# Designing an antibody Fv against a DUF6968 domain-containing protein from Oxalobacteraceae

Target: MKIENPTIIATEEIIWLREDGDEILIQANVGKPYEQVGAWACPAALIGVDGRYPDIVGGSSMQALHLAIRLIRQRLEHLIDAGEVLLYRNDRNCRWDLDSLNTSFGLG

Starting Fv, each chain numbered sequentially: VH: QVQLQQSGPELVKPGASVKISCKASGYTFTSYDMNWVKQRPGQGLEWIGRIYPNSGRTNYSEKFKGKATLTADKSSSTAYMHLSSLTSVDSAVYFCAREYYDDDSSSAMDYWGQGTSVTVSS VL: DILLTQSPAILSVSPGERVSLSCRASQSIEFFLHWYQQRTNGSPRPLIKYASELVSGIPSRFSGSGSGTDFTLNINSVESEDIADYFCQQRYSPTYTFGAGTKLELK

All structures and binding outcomes here are computed predictions rather than laboratory measurements.

## Step 1: heavy-chain p.Tyr101Leu; light-chain p.Phe32Ser, p.Tyr50Phe

With these mutations in place, predicted binding is much weaker than for the starting baseline. Originally, heavy-chain Tyr101 packs on target Val49, and light-chain Phe32 on target Asp50, Tyr53, Leu71 and Arg75. Light-chain Tyr50 hydrogen-bonds to the target's Asp50 backbone. The variant loses two rings and that hydroxyl, and cannot be placed reliably.

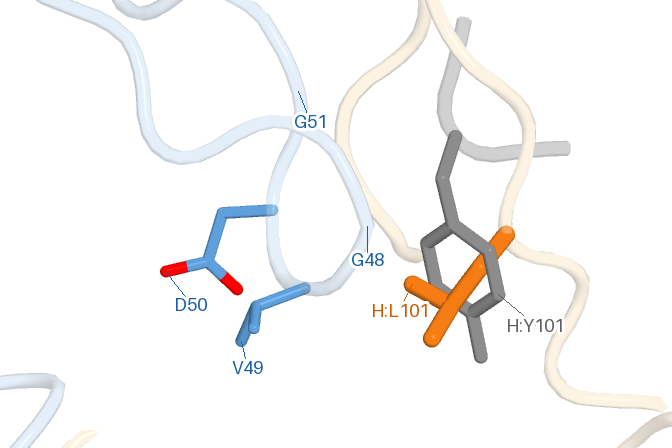
Heavy-chain p.Tyr101Leu near target Val49, with the old side chain gray, the new one orange and target residues blue. Only one of the repeated predictions is pictured each time, with dashes for its possible hydrogen bonds; the text goes by what most predictions agree on, which may be fewer bonds.

## Step 2: light-chain p.Pro94Arg

When it comes to this mutation, predicted binding gets better. The CDR-L3 proline has no lasting contact, whereas arginine packs on target Trp16 and Leu79 and forms a salt bridge with Glu84. These gains apparently outweigh the like charge of nearby target Arg18. This variant becomes the baseline.

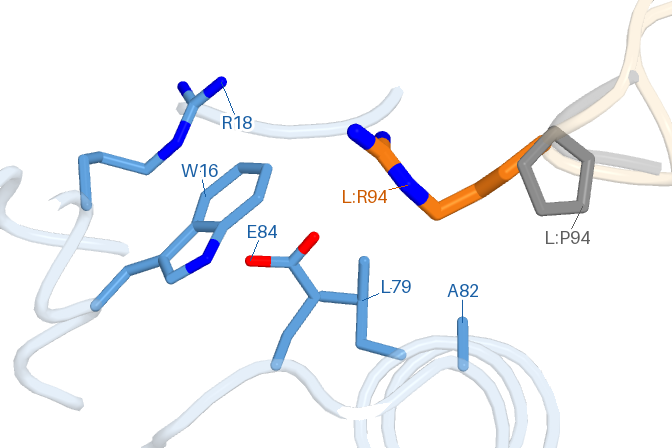
Light-chain p.Pro94Arg near target Trp16, Arg18, Leu79 and Glu84.

## Step 3: heavy-chain p.Ser105Asp

This CDR-H3 mutation seems to leave predicted affinity intact. Both residues hydrogen-bond to target Arg52 backbone to backbone, which needs no particular side chain. Heavy-chain Asp104 loses its salt bridge to that arginine without evident cost. The baseline keeps serine.

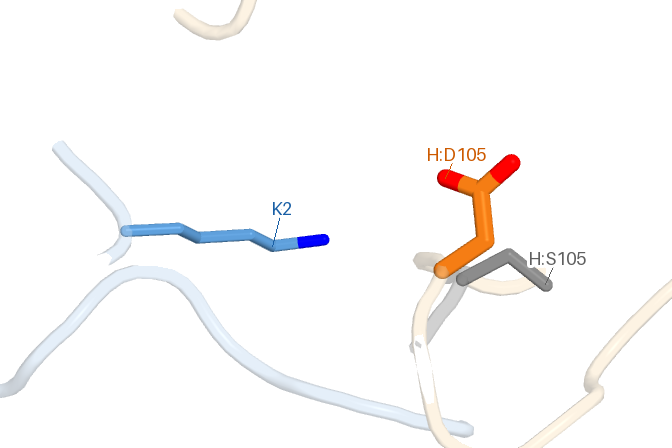
Heavy-chain p.Ser105Asp near target Lys2.

## Step 4: heavy-chain p.Tyr52Arg, p.Tyr101Val, p.Ser107Pro

In a word, the prediction for this trio is better. In CDR-H2, the new arginine keeps tyrosine's packing on target Ile24 but not on Arg18. Heavy-chain Val101 gives up packing on target Ile47 and gains a backbone hydrogen bond with Gly48. Heavy-chain Pro107, lacking an amide hydrogen, loses serine's backbone bond to target Asp50 but still packs there, and may stiffen CDR-H3.

Elsewhere, heavy-chain Ser106 gains a hydrogen bond to target Lys2, while three other polar contacts disappear. No single mutation can be credited, and all three enter the baseline.

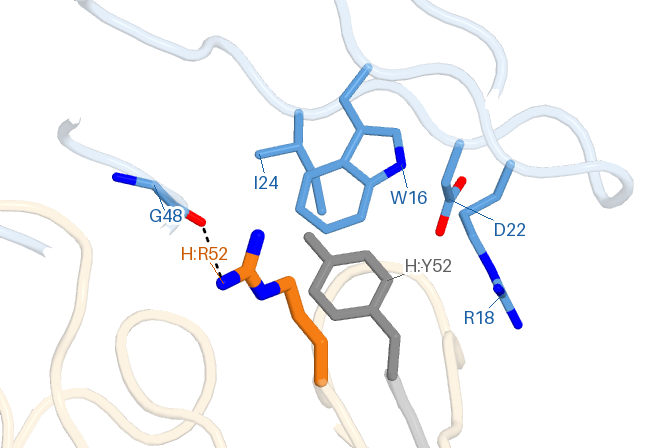
Heavy-chain p.Tyr52Arg near target Arg18, Asp22 and Ile24.

## Step 5: heavy-chain p.Asp104Asn; light-chain p.Phe32Tyr

The predicted effect of this pair is strongly unfavorable for binding. Heavy-chain residue 104 stops packing on target Ile47. In CDR-L1, Tyr32 gains a hydrogen bond to target Arg75 but loses phenylalanine's packing on Asp50 and Leu71. The hydroxyl may fit this site poorly, though either mutation could be responsible. Neither is kept.

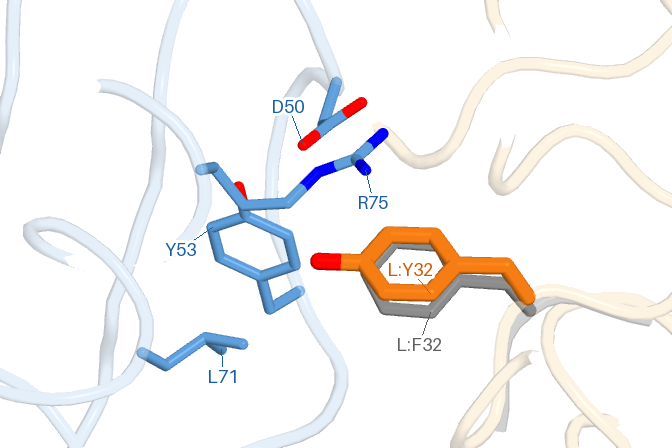
Light-chain p.Phe32Tyr near target Asp50, Tyr53, Leu71 and Arg75.

## Step 6: heavy-chain p.Ser105Asp

With this mutation in the updated baseline, predicted binding is about the same. Aspartate retains the backbone bond with target Arg52 and adds a salt bridge to Lys2. Such pairs can yield little once the cost of shedding water is paid. Serine stays.

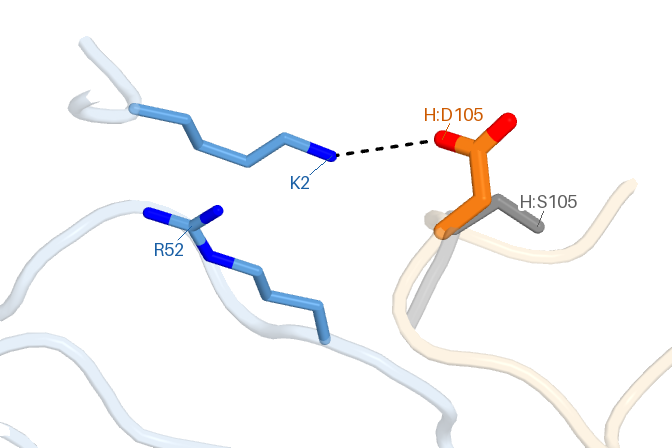
Heavy-chain p.Ser105Asp near target Lys2 and Arg52.

## Step 7: heavy-chain p.Asp103Ile, p.Asp104Glu; light-chain p.Tyr50Ala

For these mutations, predicted binding gets much worse. Heavy-chain Ile103 and Glu104 make backbone-mediated bonds to target Arg52 and Lys2, replacing contacts around Ile47. In CDR-L2, Ala50 still touches target Pro54 but cannot bond to the Asp50 backbone. Heavy-chain contacts with target Asp22, Ile24 and Gly48 also go, suggesting a wider disturbance. The baseline stands.

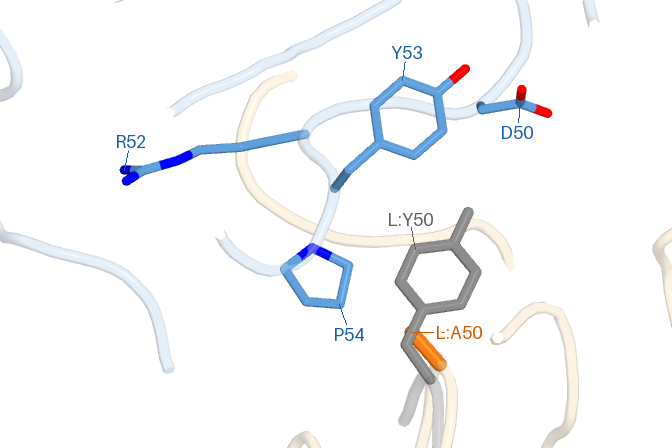
Light-chain p.Tyr50Ala near target Asp50 and Pro54.

## Step 8: heavy-chain p.Ser55Asp, p.Asp103Tyr, p.Ser105Ala

These mutations seem to diminish predicted affinity. Heavy-chain Asp55 trades serine's contact with target Asp22 for a salt bridge to Arg18, on which heavy-chain Arg57 no longer packs. Heavy-chain Tyr103 packs on target Ile47, previously only brushed, and heavy-chain Ala105 preserves the backbone bond. An acid near target Asp22 may be costly, but that mutation is not isolated. None is retained.

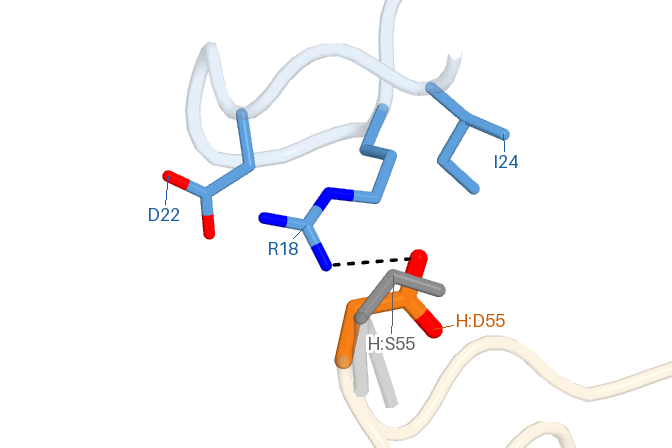
Heavy-chain p.Ser55Asp near target Arg18 and Asp22.

## Step 9: heavy-chain p.Arg57Tyr, p.Pro107Tyr; light-chain p.Arg91Leu

Summed up briefly, the prediction here is far worse. Heavy-chain Tyr57 hydrogen-bonds to target Arg18 but forfeits arginine's salt bridge with Glu84. Heavy-chain Tyr107 spreads over target Gly48 to Gly51, while heavy-chain Val101 loses its hold on that stretch. Light-chain Leu91 gives up a salt bridge to target Asp50 and a hydrogen bond to the Val49 backbone, plausibly leaving polar groups unsatisfied. The baseline is unchanged.

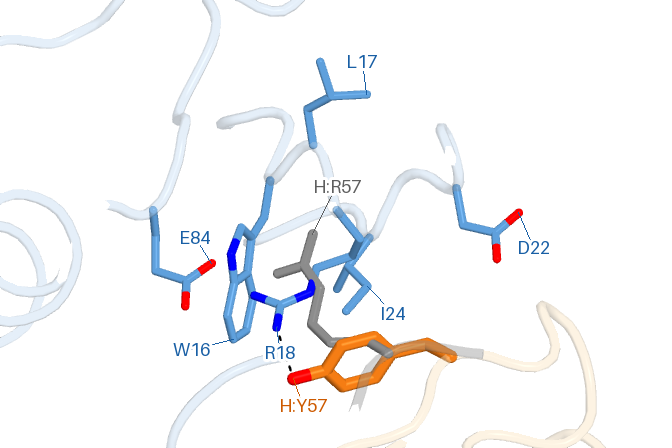
Heavy-chain p.Arg57Tyr near target Arg18 and Glu84.

## Step 10: light-chain p.Glu53Tyr

This mutation's computed effect is unfavorable for binding. The CDR-L2 glutamate forms a salt bridge with target Lys2. Tyrosine instead packs on target Met1, Lys2 and Pro54 and bonds to the backbones of Met1 and Asp55. Charge pairing at this position seems worth more than broader contact, so glutamate stays.

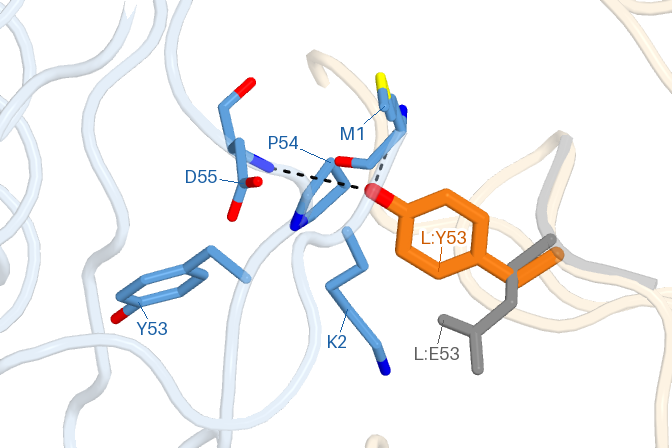
Light-chain p.Glu53Tyr near target Met1, Lys2, Pro54 and Asp55.

## Step 11: heavy-chain p.Arg57Asn, p.Asp104Leu; light-chain p.Tyr50Trp

With these in place, predicted binding is weaker than for the baseline. Heavy-chain Asn57 bonds to target Arg18 but loses the Glu84 bridge, and heavy-chain Leu104 leaves target Ile47. Light-chain Trp50 bonds to the backbone of target Arg52 instead of Asp50. Heavy-chain Val101 and Ser105 lose their backbone bonds, perhaps because the larger ring displaces CDR-H3. The set is dropped.

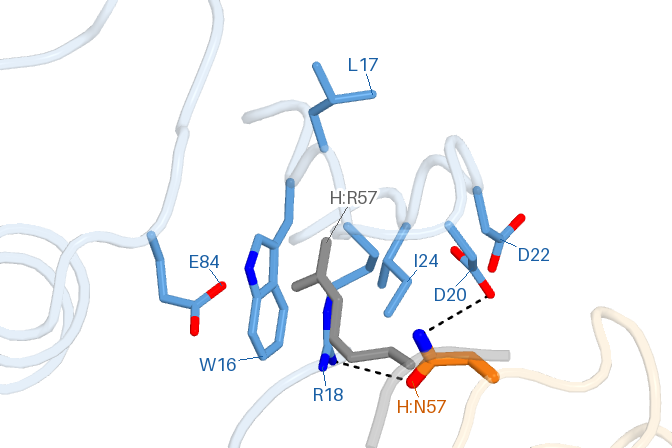
Heavy-chain p.Arg57Asn near target Arg18 and Glu84.

## Step 12: light-chain p.Glu30Gly

As for this mutation, predicted binding stays where it was. The CDR-L1 glutamate only grazes target Leu71 and Gln74, and glycine makes no persistent contact, so there is probably little to lose. The baseline retains glutamate.

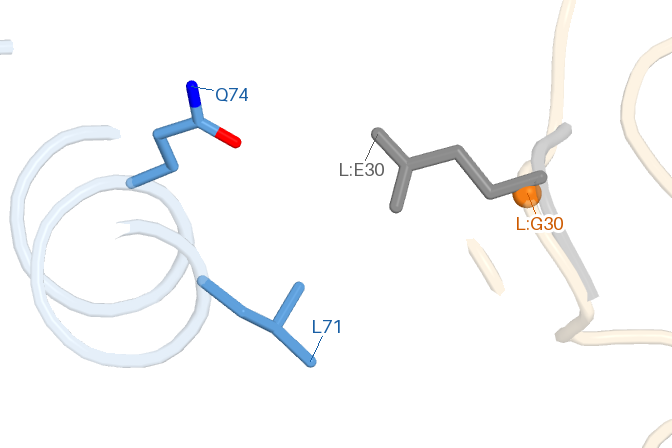
Light-chain p.Glu30Gly near target Leu71 and Gln74.

## Step 13: light-chain p.Tyr50Leu

This mutation seems to diminish predicted affinity sharply. Leucine still packs on target Pro54 but cannot hydrogen-bond to the Asp50 backbone. Heavy-chain contacts with target Ile24, Gly48 and Arg52 disappear, and light-chain Arg91 ends up near the like charge of target Arg75. Because the mutation comes alone, it suggests that the tyrosine steadies the whole interface. Tyrosine stays.

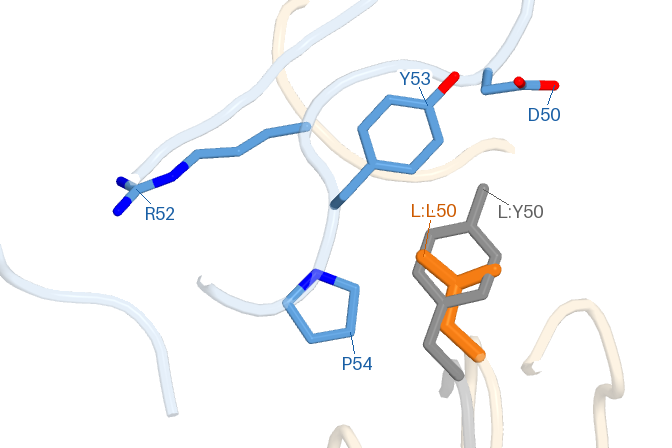
Light-chain p.Tyr50Leu near target Asp50 and Pro54.

## Step 14: heavy-chain p.Arg57Glu; light-chain p.Phe31Trp, p.Tyr50Lys

The short verdict on predicted binding is much worse. Heavy-chain Glu57 reverses a charge that paired with target Glu84. Light-chain Trp31 enlarges a ring that packed on target Tyr53, Pro54 and Leu71, and light-chain Lys50 removes the tyrosine again. No dependable complex emerges, so contacts cannot apportion the loss. The baseline holds.

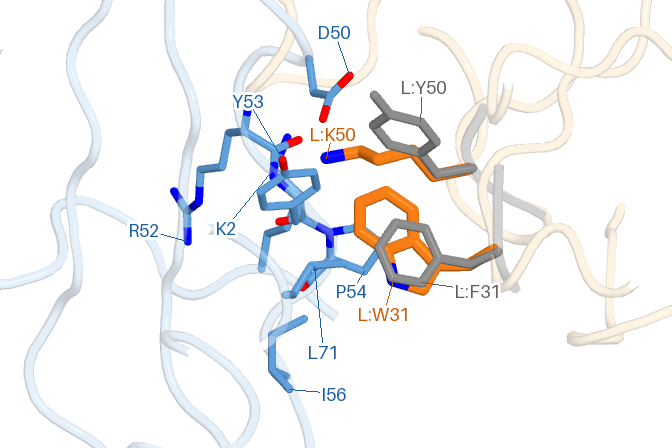
Light-chain p.Phe31Trp and p.Tyr50Lys, laid onto the earlier design's pose, near target Asp50, Tyr53, Pro54 and Leu71.

## Step 15: light-chain p.Phe31Tyr, p.Arg94Tyr

The modelled effect of these mutations is highly unfavorable for binding. Light-chain Tyr31 keeps contact with target Tyr53 and Pro54 but loses Leu71. Light-chain Tyr94 abandons target Trp16 and Glu84 for Val49, Asp50, Arg75 and Leu79. Its new packing and hydrogen bonds apparently cannot offset the combined losses. Neither mutation is kept.

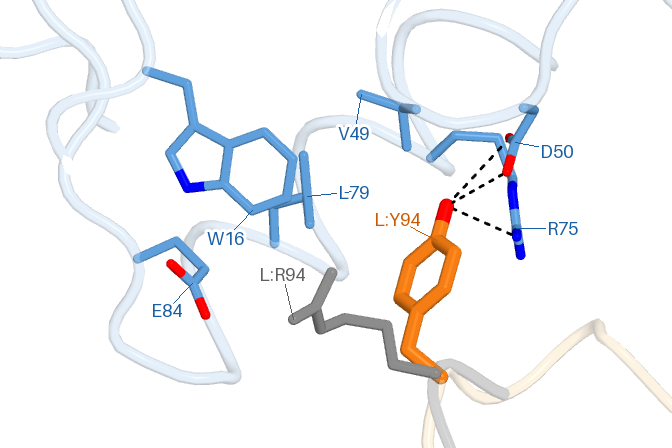
Light-chain p.Arg94Tyr near target Trp16, Asp50, Arg75 and Glu84.

## Step 16: heavy-chain p.Arg57Ser, p.Asp102Tyr

With this pair in place, predicted binding is much stronger than for the baseline. Heavy-chain Arg57 bridged to target Glu84 but pressed against positively charged Arg18. Serine instead hydrogen-bonds to target Arg18 and Asp20 and packs on Asp22. Heavy-chain Arg52 gains a salt bridge to target Asp22 and a bond to the Glu23 backbone. Heavy-chain Tyr102 packs on target Gly48, which aspartate scarcely reached.

A small neutral residue at heavy-chain 57 may let CDR-H2 settle closer. However, tyrosine and asparagine also removed the charge in variants that fared worse, and serine is never tested alone. Both mutations join the baseline.

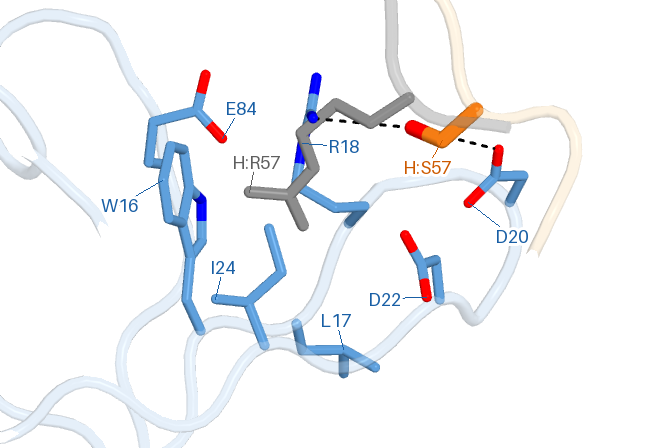
Heavy-chain p.Arg57Ser near target Arg18, Asp20 and Asp22.

## Step 17: heavy-chain p.Arg52Asp, p.Ala108Ser; light-chain p.Arg91Leu

When it comes to this trio, predicted binding gets far worse. Heavy-chain Arg52 paired with target Asp22 and light-chain Arg91 with target Asp50, while heavy-chain Ala108 had no stable contact. Removing both salt bridges, and setting acid against acid in one, is a plausible cause, though the variant yields no trustworthy pose. The baseline remains.

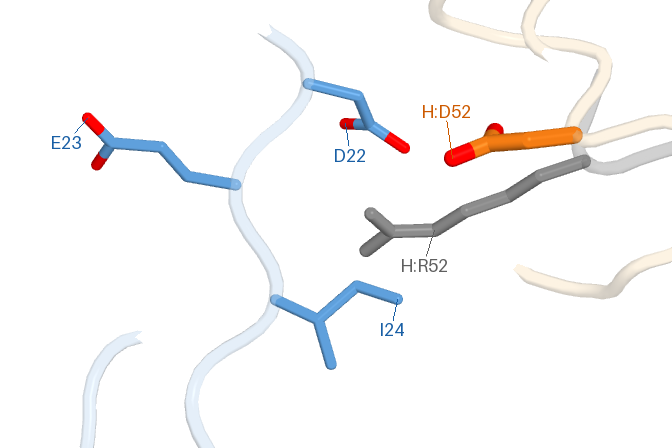
Heavy-chain p.Arg52Asp, laid onto the earlier design's pose, near target Asp22, Glu23 and Ile24.

## The resulting design

The best design comes from step 16, with a confidently modelled interface and far better predicted binding than the start. It carries heavy-chain p.Tyr52Arg, p.Arg57Ser, p.Tyr101Val, p.Asp102Tyr and p.Ser107Pro, plus light-chain p.Pro94Arg.

Final sequence: VH: QVQLQQSGPELVKPGASVKISCKASGYTFTSYDMNWVKQRPGQGLEWIGRIRPNSGSTNYSEKFKGKATLTADKSSSTAYMHLSSLTSVDSAVYFCAREYVYDDSSPAMDYWGQGTSVTVSS VL: DILLTQSPAILSVSPGERVSLSCRASQSIEFFLHWYQQRTNGSPRPLIKYASELVSGIPSRFSGSGSGTDFTLNINSVESEDIADYFCQQRYSRTYTFGAGTKLELK

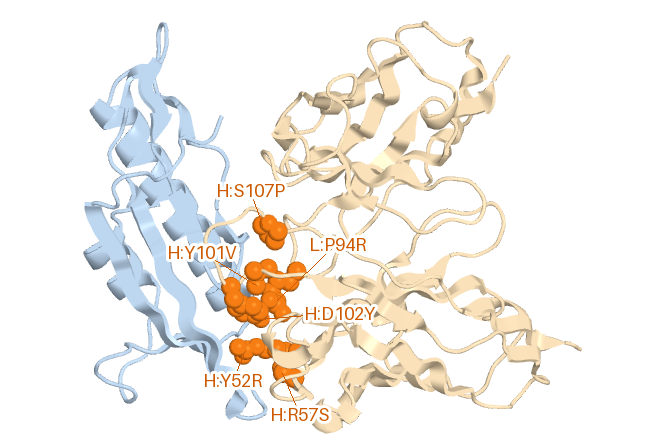
The final complex, with the target pale blue, the binder pale orange and side chains that differ from the start as orange spheres.

## What this target wants from a binder

In the light chain, the predictions favor Tyr50 against target Asp50 and Pro54, Glu53 opposite target Lys2, and Arg94 beside target Trp16. Each has support from a single mutation. Combined mutations also suggest keeping light-chain Phe31 and Phe32 on the target's Tyr53 and Leu71 patch, and light-chain Arg91 paired with target Asp50.

In the heavy chain, they favor Arg52 with small polar serines at 55 and 57, facing the target's stretch from Arg18 to Ile24. Heavy-chain Val101, Tyr102 and Pro107 fit against target Gly48 and Asp50, although these gains come only in groups. Heavy-chain 105 and light-chain 30 tolerate the changes tested singly.

The predictions argue against replacing light-chain Tyr50, enlarging the two phenylalanines, putting acids near target Asp22, or trading the light chain's salt bridges for bulk. Additional contacts alone do not ensure better predicted binding.